The target is a bacterial gluconokinase, an enzyme that uses ATP to phosphorylate gluconate. The sequence shown may be one domain of it.

Target sequence: MLNTSKVFVVMGISGTGKSTVGKMLAKKLKINFYDGDDFHPKENIQKMSTGKALNDEDRHGWLVELNTLAKKQKFMGAVIACSALKQKYRDTLAQDMGTDLIFVHLEGSFELVKSRLENRKGHFMPVKLLQSQFDSLEPPKDAITVSVAENPDKILKAILKKLSISDKQSG

The site has two neighboring parts. One is the loop from K121 to P126, running into a helix that carries K128, L129, S132, Q133 and S136. The other holds D37, H40, I45, M48 and S49, with L54, R59 and W62 close by. The surface is mixed: greasy side chains sit beside charged ones and exposed backbone.

The binder is a small helical protein of 80 residues. Its helix 1 faces the loop, and its helix 2 lies mostly along the second part.

Starting binder: QSEELTEEEQKELRSSIADRLLEEFKKRKGDKSEITEEDLEKLLKKAMIIWWDLVQDVPNAKFDIELFKKLLKSKYEELQ

In silico complex, binder last:
Amino acid sequence: MLNTSKVFVVMGISGTGKSTVGKMLAKKLKINFYDGDDFHPKENIQKMSTGKALNDEDRHGWLVELNTLAKKQKFMGAVIACSALKQKYRDTLAQDMGTDLIFVHLEGSFELVKSRLENRKGHFMPVKLLQSQFDSLEPPKDAITVSVAENPDKILKAILKKLSISDKQSG
Amino acid sequence: QSEELTEEEQKELRSSIADRLLEEFKKRKGDKSEITEEDLEKLLKKAMIIWWDLVQDVPNAKFDIELFKKLLKSKYEELQ
């Protein structure tokens, strides 16, 4: 009996380790990992290359591409890394997926994330940008939330424990 | 309504993004790899996406492709 029929979106503030934890989760579950940033439509890439910011319509198109990916991977399972800070972004990512898509929120306090970024060689982020991301975050109500205060192995174990509890209650 | 970034903050942010991308590049390709123009184009694409994700609401922060390309080349040479 395989439990790889879910698509997981690992979300959170920049600097919480979405890619690292996402790759570890995918490896443990024996499913593919996808970096959401790799799925921007060609038009978005071209627009950014001219120095222009993406607008809400451009972002929506990108999120629809990620929803399409999630639907394709519904039966095989997948892990997708995407910040997904606002509820409307998460609604687009999860459209028509029901319980087959699960958000995993890597959560850290402002001070923890700031300290982590300051302690990583070559990882500068202006306090203003970090604050702006925290101001933008609309905490998910329906996600598996895990603290990034622990090392990645412990974070992964916490995710798996919460997945096991959720499966037993639904099953 | 994000506040403007100073020129020094933007410079340090560009440097941080470049360092991260080159570290990942060397891990994936190995220490002995040459960096090709194709590699640089892929790294620039990643840098551009990361930059816009971080500063999309900051009014004075623009992605400068030529500046970033020079930065990536310079930093890669230092890593050799």
């Amino acid at each position: 009996m395989l439990n790889t029929s879910k698509v997981f979106v690992v979300m959170g503030i920049s600097g919480t380790g979405k890619s690292t934890v996402g790759k570890m989760l995918a490896k443990k579950l024996k499913i593919n990992f996808y970096d959401g940033d790799d799925f921007h439509p060609k038009e978005n890439i071209q627009k950014m290359s001219t120095g222009k910011a993406l607008n809400d319509e451009d972002r929506h198109g990108w999120l629809v591409e990620l929803n399409t990916l999630a639907k394709k991977q519904k039966f095989m399972g997948a892990v997708i890394a995407c910040s997904a800070l606002k509820q409307k972004y998460r609604d687009t990512l999860a459209q028509d997926m029901g319980t087959d898509l699960i958000f995993v929120h890597l959560e850290g306090s402002f001070e923890l994330v700031k300290s982590r970024l300051e302690n990583r060689k070559g990882h500068f982020m202006p306090v203003k940008l970090l604050q702006s991301q925290f101001d933008s975050l609309e905490p998910p109500k329906d996600a598996i939330t895990v603290s990034v205060a622990e090392n990645p192995d412990k974070i992964l174990k916490a995710i798996l424990k919460k997945l096991s509890i959720s499966d037993k209650q639904s099953g | 309504q994000s506040e403007e970034l100073t020129e020094e903050e933007q410079k340090e942010l560009r440097s941080s993004i470049a360092d991260r991308l080159l570290e990942e590049f060397k891990k994936r390709k190995g220490d002995k790899s040459e960096i090709t123009e194709e590699d640089l184009e892929k790294l620039l694409k990643k840098a551009m996406i990361i930059w816009w994700d971080l500063v999309q609401d900051v009014p004075n922060a623009k992605f400068d492709i030529e500046l970033f390309k020079k930065l990536l080349k310079s930093k890669y040479e230092e890593l050799q």

All the structures and binding effects described here come from computer prediction; none has been measured in a laboratory. Each trial edits the best design so far and is compared with it.

Trial 1 combines two edits in the binder's helix 1, E9R and S16N. E9 forms a salt bridge with the target's K128 and touches P126. S16 hydrogen-bonds the backbone of G122 and F124. What happens when E9 changes charge and S16 becomes a larger polar residue?

Result: The pair is predicted to diminish binding sharply, so neither edit is kept. R9 now leans on F124, and N16 touches only H123, without the backbone bonds. A likely factor is that arginine, positive like K128, cannot replace the salt bridge.

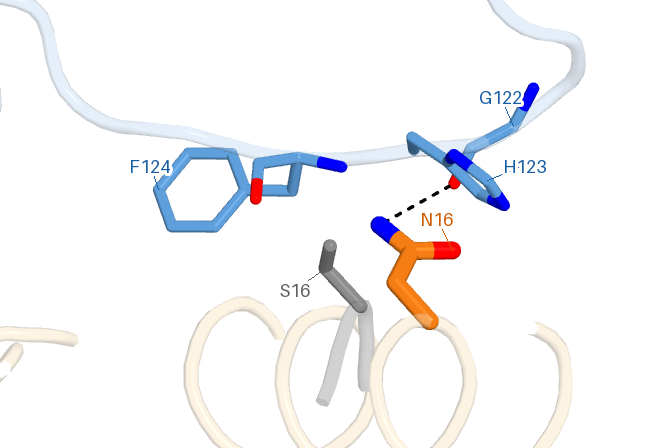
Binder edit S16N near the target's G122, H123 and F124, with the old side chain gray, the new one orange and the target blue. Each close-up shows one of several predicted models, with close polar atoms joined by dashes; the discussion ignores those that don't recur across predictions.

Trial 2 brings S2A, in the binder's first loop, and E23D, in helix 1. S2 just grazes the target's S132, and E23 has no steady contact. How much can such edits matter?

Result: Predicted binding is essentially unchanged, and the best design so far stays as it was. Neither new residue holds a steady contact, which fits positions that contribute little.

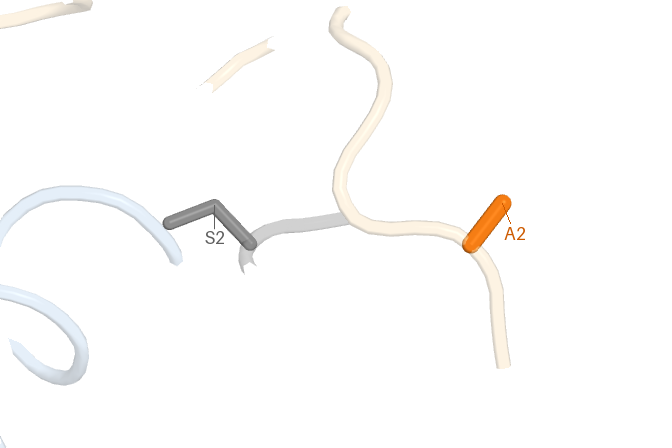
Binder edit S2A, with the old binder laid onto the new pose; no target residue is close enough to be drawn.

Trial 3 swaps greasy residues for other greasy ones: L54F at the end of helix 2 and V58L in the loop after it. L54 lightly touches the target's S14, M125, L129 and Q133, while V58 grazes L129. Would more bulk fill the space better?

Result: The calculation disfavors the pair, and both edits are dropped. F54 does press on M125 and L58 on L129, so contact is gained while predicted binding is reduced. The contacts alone don't explain why.

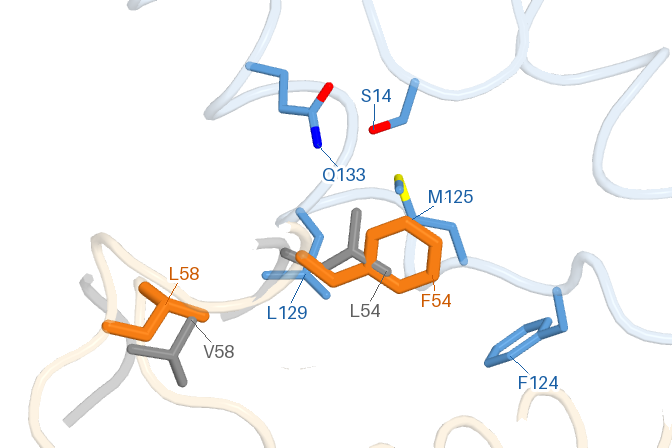
Binder edits L54F and V58L near the target's S14, F124, M125, L129 and Q133.

Trial 4 joins L13Y and R20A in helix 1 with M48Q in helix 2. L13 lightly touches the target's F124, P126 and L129; R20 lies against H123; the binder's M48 sits among I45, M48 and S49. Can an aromatic ring, a trimmed side chain and a polar one improve on these?

Result: Predicted affinity falls, and the best design so far is retained. Y13 reaches F124, M125, P126 and L129, but A20 only brushes G122. Q48 bonds to the backbone of S49 yet loses I45. Perhaps the shortened residue 20 costs more than the ring gains, though the trial cannot separate them.

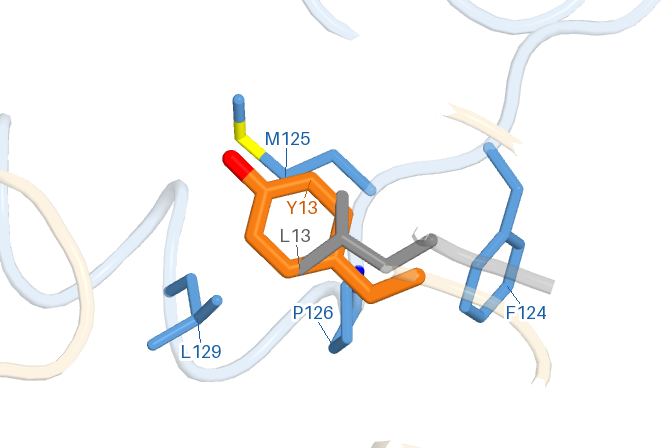
Binder edit L13Y near the target's F124, M125, P126 and L129.

Trial 5 places E12N and R20E in helix 1 and I49R in helix 2. E12 touches the target's F124, R20 touches H123, and I49 nestles among D37, H40, I45 and M48. Can this part of the interface take a charge at 49?

Result: Predicted binding is far lower, and the model gives no reliable placement for the edited binder, so new contacts cannot be read. None of the edits is adopted. Putting a charge where isoleucine met I45 and M48 is a plausible cause, but three edits came together.

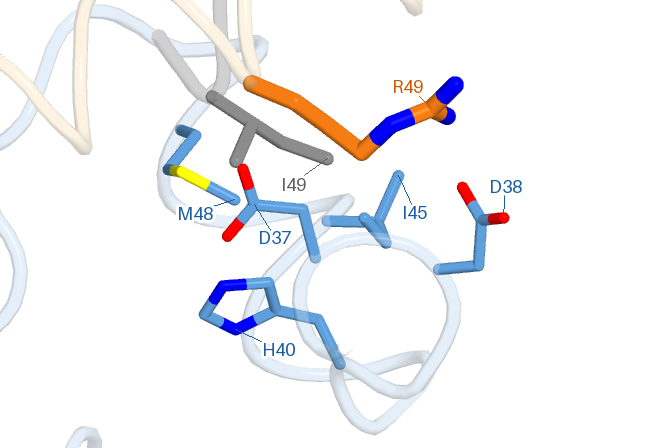
Binder edit I49R near the target's D37, D38, H40, I45 and M48.

Trial 6 shortens two side chains with E12A in helix 1 and M48N in helix 2. E12 rests on the target's F124, and the binder's M48 touches I45, M48 and S49. Is a small polar residue at 48 a good match for this patch?

Result: The pair is disfavored by the calculation and goes no further. A12 still meets F124. N48 bonds to the backbone of the target's M48 but no longer reaches I45 or S49. Asparagine is polar, so it may suit these greasy neighbors less well.

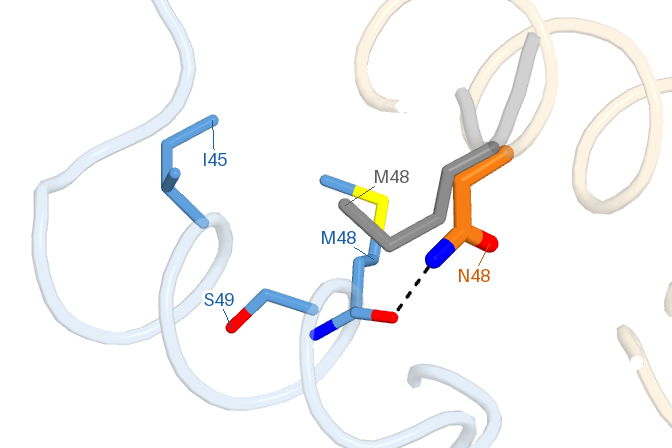
Binder edit M48N near the target's I45, M48 and S49.

Trial 7 pairs E3R, in the first loop, with S16D, in helix 1. E3 lightly touches the target's K128, and S16 bonds to the backbone of G122 and F124. Does an acid at 16 do the serine's job?

Result: Predicted binding is reduced, and the starting residues remain. D16 bonds to H123 and to the backbone of F124, but the bond to G122 is gone. R3 has no steady contact, perhaps because it shares K128's positive charge.

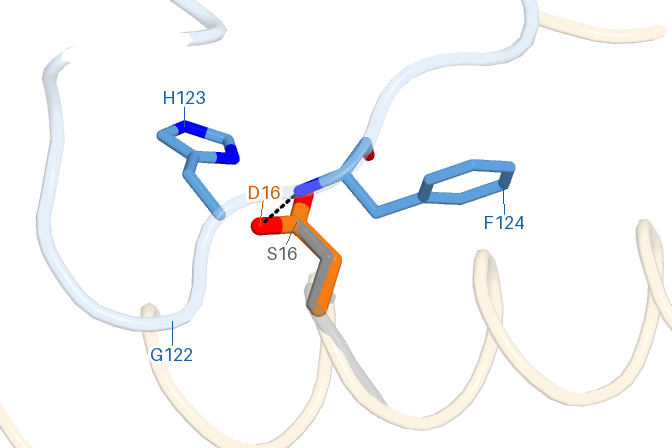
Binder edit S16D near the target's G122, H123 and F124.

Trial 8 unites L13F and E23D in helix 1 with K45Y in helix 2. L13 lightly touches the target's F124, P126 and L129, E23 touches nothing steadily, and K45 lies against I45. Could two new rings strengthen both halves of the interface?

Result: The trio is predicted to diminish binding, and the best design so far stands. F13 meets M125, P126 and L129, while Y45 keeps I45 and bonds to the backbone of D37. E9, however, no longer touches P126. The added contacts don't account for the loss.

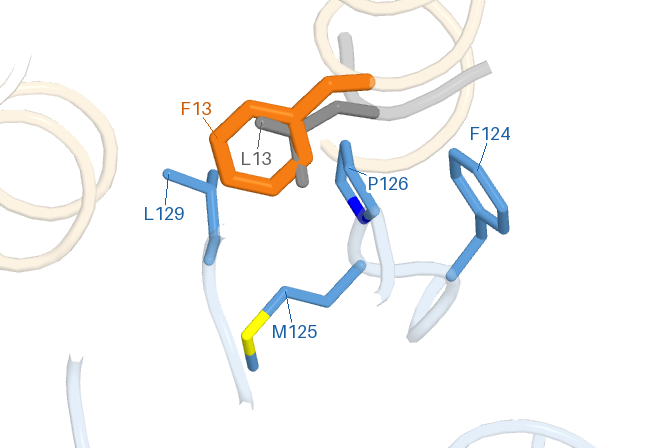
Binder edit L13F near the target's F124, M125, P126 and L129.

Trial 9 takes E3Q and L5F in the first loop with D53Y in helix 2. E3 grazes the target's K128, L5 touches P126, K128 and L129, and D53 lightly meets S83. What might two aromatic residues bring?

Result: Predicted affinity falls, and no edit is carried forward. Y53 meets S83 and hydrogen-bonds Q133, but F5 keeps only L129 of its three partners. That narrower contact may contribute, though the trial doesn't isolate it.

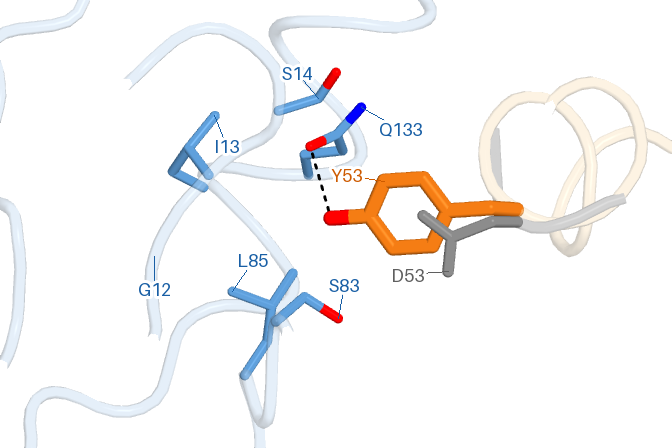
Binder edit D53Y near the target's G12, I13, S14, S83, L85 and Q133.

Trial 10 groups E12R and R28E in helix 1 with M48A in helix 2. E12 touches the target's F124, R28 has no steady contact, and the binder's M48 lies against I45, M48 and S49. Can the design spare the long side chain at 48?

Result: This combination is predicted to boost binding, and all three edits are carried forward in a new best design. R12 still meets F124, E28 remains without contact, and A48 touches only the target's M48. Alanine is small but still apolar, which may suit the patch, yet the gain cannot be assigned to one edit.

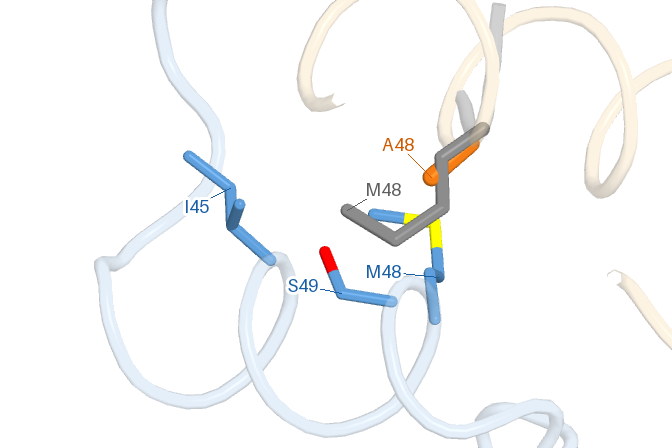
Binder edit M48A near the target's I45, M48 and S49.

Trial 11 applies L13Y, in helix 1, and D57S, in the loop after helix 2, to this updated design. L13 now rests on the target's F124, and D57 grazes S132 and S136. Does tyrosine fare differently in the new background?

Result: Predicted binding is reduced, and both edits are left out. Y13 again spans F124, M125, P126 and L129, and S57 hydrogen-bonds S132. Meanwhile L5 loses L129 and S16 loses the backbone of H123, so losses nearby may offset the gains.

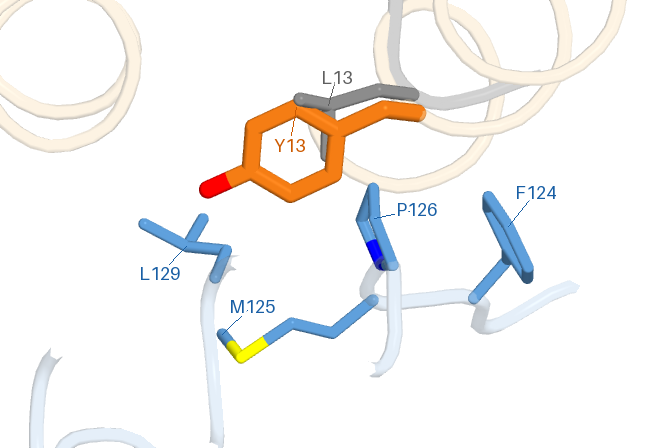
Binder edit L13Y near the target's F124, M125, P126 and L129.

Trial 12 returns to E9R, in helix 1, now alongside K45R in helix 2. E9 holds its salt bridge with the target's K128 and touches P126; K45 lies against I45. Does a different partner edit change the picture at 9?

Result: The calculation strongly disfavors the pair, and the best design so far is unchanged. R9 again moves to F124, while R45 keeps I45. Losing the opposite charge facing K128 is the likeliest reason, since residue 45 keeps its contact.

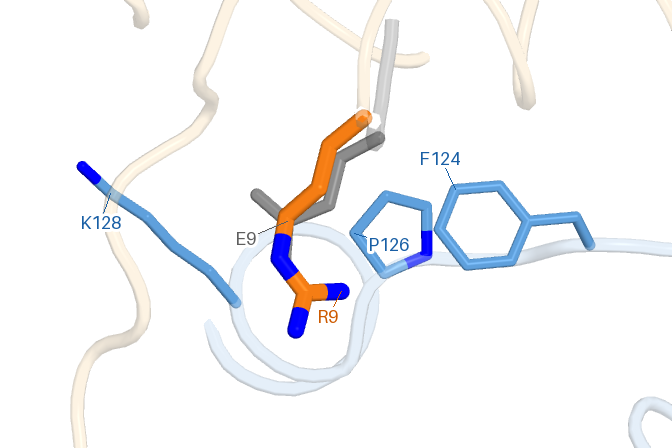
Binder edit E9R near the target's F124, P126 and K128.

Trial 13 sets L5E in the first loop, W52H in helix 2 and F63Y in the loop before helix 3. L5 touches the target's P126, K128 and L129; W52 covers H40, M48, L54, R59 and W62; F63 meets S49. How much of this depends on greasy bulk?

Result: Predicted affinity falls, and the three edits are discarded. E5 has no steady contact, H52 loses H40, R59 and W62, and Y63 keeps S49. The smaller ring at 52 probably covers less of the target, but L5E may matter too.

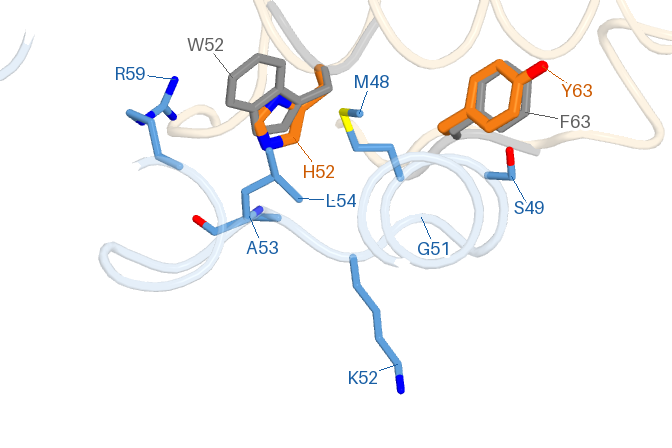
Binder edits W52H and F63Y near the target's M48, S49, G51, K52, A53, L54 and R59.

Trial 14 exchanges charge and grease in both directions, with R12V in helix 1 and V55R in helix 2. R12 lies on the target's F124, and V55 on L129. Which surroundings accept the swap?

Result: Predicted binding drops steeply, and neither edit stays. V12 still touches F124, but R55 only skims L129. A charged side chain is a poor partner for leucine, which may explain much of the fall.

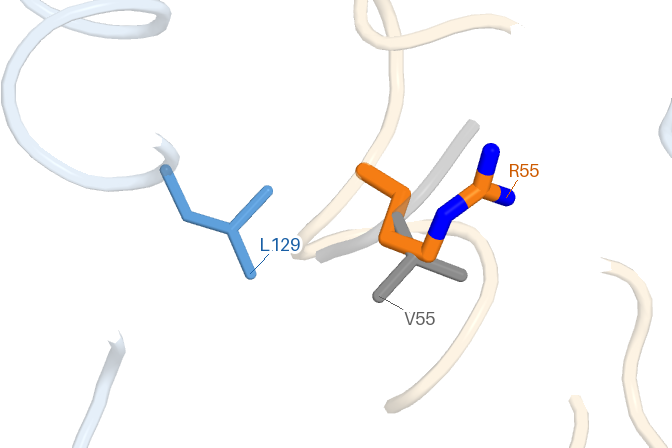
Binder edit V55R near the target's L129.

Trial 15 includes E4N in the first loop, with L13A and R20E in helix 1. The backbone of E4 hydrogen-bonds the target's K128, L13 meets F124, and R20 touches G122 and H123. Can a new charge at 20 find a partner?

Result: It can, as E20 forms a salt bridge with R120, yet the trio is predicted to diminish binding and is set aside. N4 keeps its backbone bond, while A13 only grazes F124. Alanine's small size may be part of the cost.

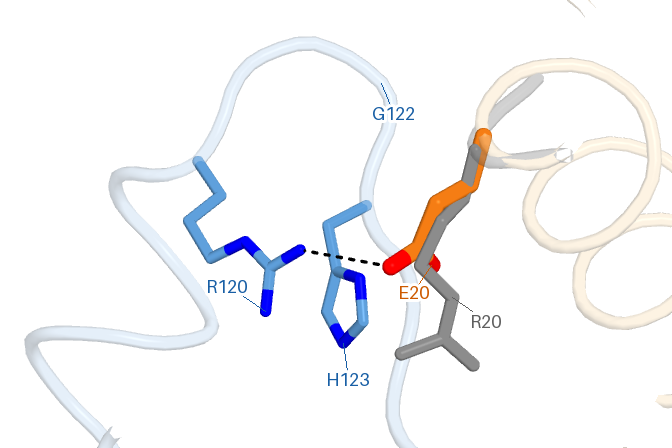
Binder edit R20E near the target's R120, G122 and H123.

Trial 16 tests L13I, in helix 1, with F63L, in the loop before helix 3. L13 rests on the target's F124, and F63 on S49. Is any greasy residue good enough at these two places?

Result: The calculation disfavors the pair, and the best design so far holds. I13 touches F124 and P126, but L63 has no steady contact. Leucine is smaller than phenylalanine, which may be why S49 is out of its reach.

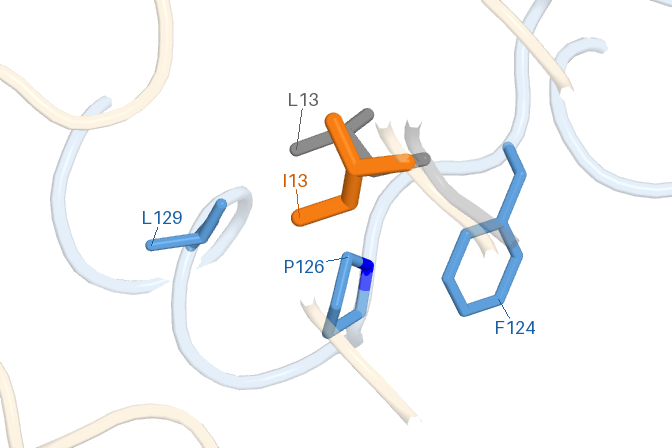
Binder edit L13I near the target's F124, P126 and L129.

Trial 17 keeps to greasy replacements: L5I in the first loop, W52M and V55L in helix 2. L5 touches the target's P126, K128 and L129, W52 covers H40, M48, L54, R59 and W62, and V55 meets L129. Does shape matter when the character stays apolar?

Result: Predicted binding is much reduced, and all three edits are rejected. I5 loses K128, L55 keeps L129, and M52 reaches only M48 and A53. The loss of tryptophan's broad aromatic surface is a reasonable suspect, though not an isolated one.

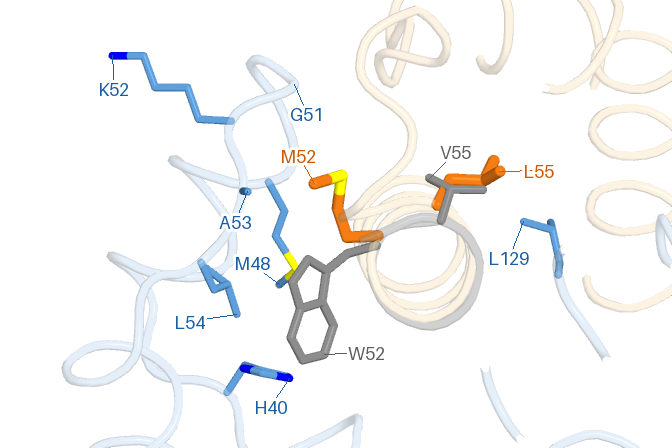
Binder edits W52M and V55L near the target's H40, M48, G51, K52, A53, L54 and L129.

Trial 18 has two polar edits, D53N in helix 2 and I65Q in helix 3. D53 lightly touches the target's S83 and Q133, and I65 grazes S49. What does removing a negative charge do at 53?

Result: Predicted binding is improved, and both edits join the best design so far. N53 hydrogen-bonds D37, while Q65 still only grazes S49. Neutral asparagine should sit more easily than aspartate beside the acidic D37, although I65Q may also contribute.

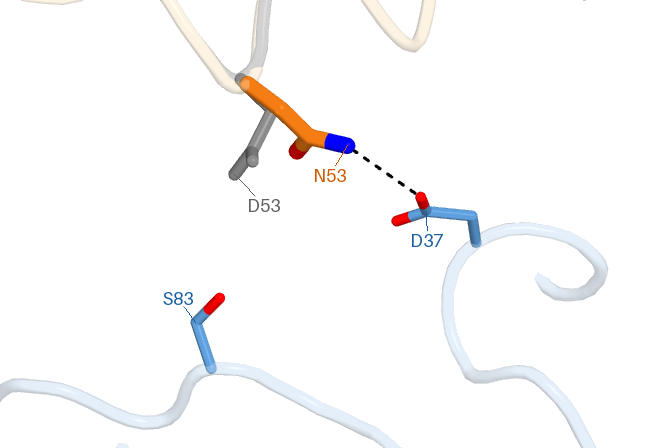
Binder edit D53N near the target's D37 and S83.

This last design is the overall best, with predicted affinity far above that of the start. It carries E12R, R28E, M48A, D53N and I65Q.

Final binder: QSEELTEEEQKRLRSSIADRLLEEFKKEKGDKSEITEEDLEKLLKKAAIIWWNLVQDVPNAKFDQELFKKLLKSKYEELQ

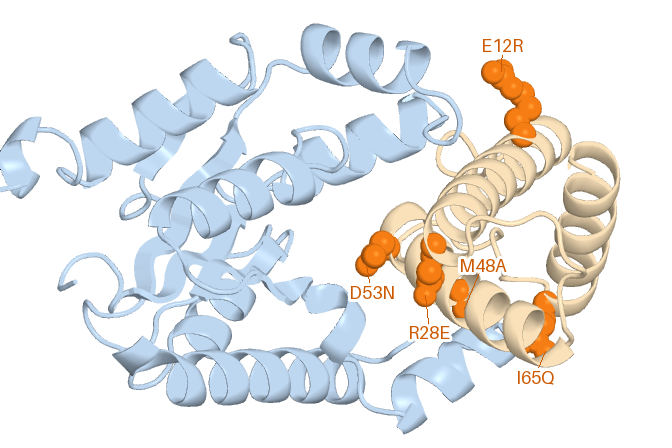
The whole final complex, with the target pale blue, the binder pale orange and the side chains that differ from the start shown as orange spheres.

What, then, does this target want from a binder? Against the loop and the helix after it, the predictions favor an acid at 9 to pair with K128, and the small serine at 16, which bonds to the loop's backbone. They favor leucine at 5 and 13: every replacement tried there sits in a weaker design, even when tyrosine or phenylalanine at 13 adds contacts. Arginine at 20 also looks worth keeping, since alanine and glutamate both appear in poorer combinations. Position 12 is more permissive in its contacts, and arginine belongs to the best design.

Along the second part, the predictions favor tryptophan at 52 for broad aromatic cover, isoleucine at 49, and phenylalanine at 63. Valine at 55 suits L129. At 48, small apolar alanine appears in an improved design, while polar glutamine and asparagine do not. At 53, neutral asparagine beside D37 looks better than aspartate or bulky tyrosine.

What to avoid is a positive charge facing K128, a charge set against greasy residues such as L129, and the assumption that more contacts always raise predicted affinity. Most edits were tried in company, so these preferences are leads rather than proofs.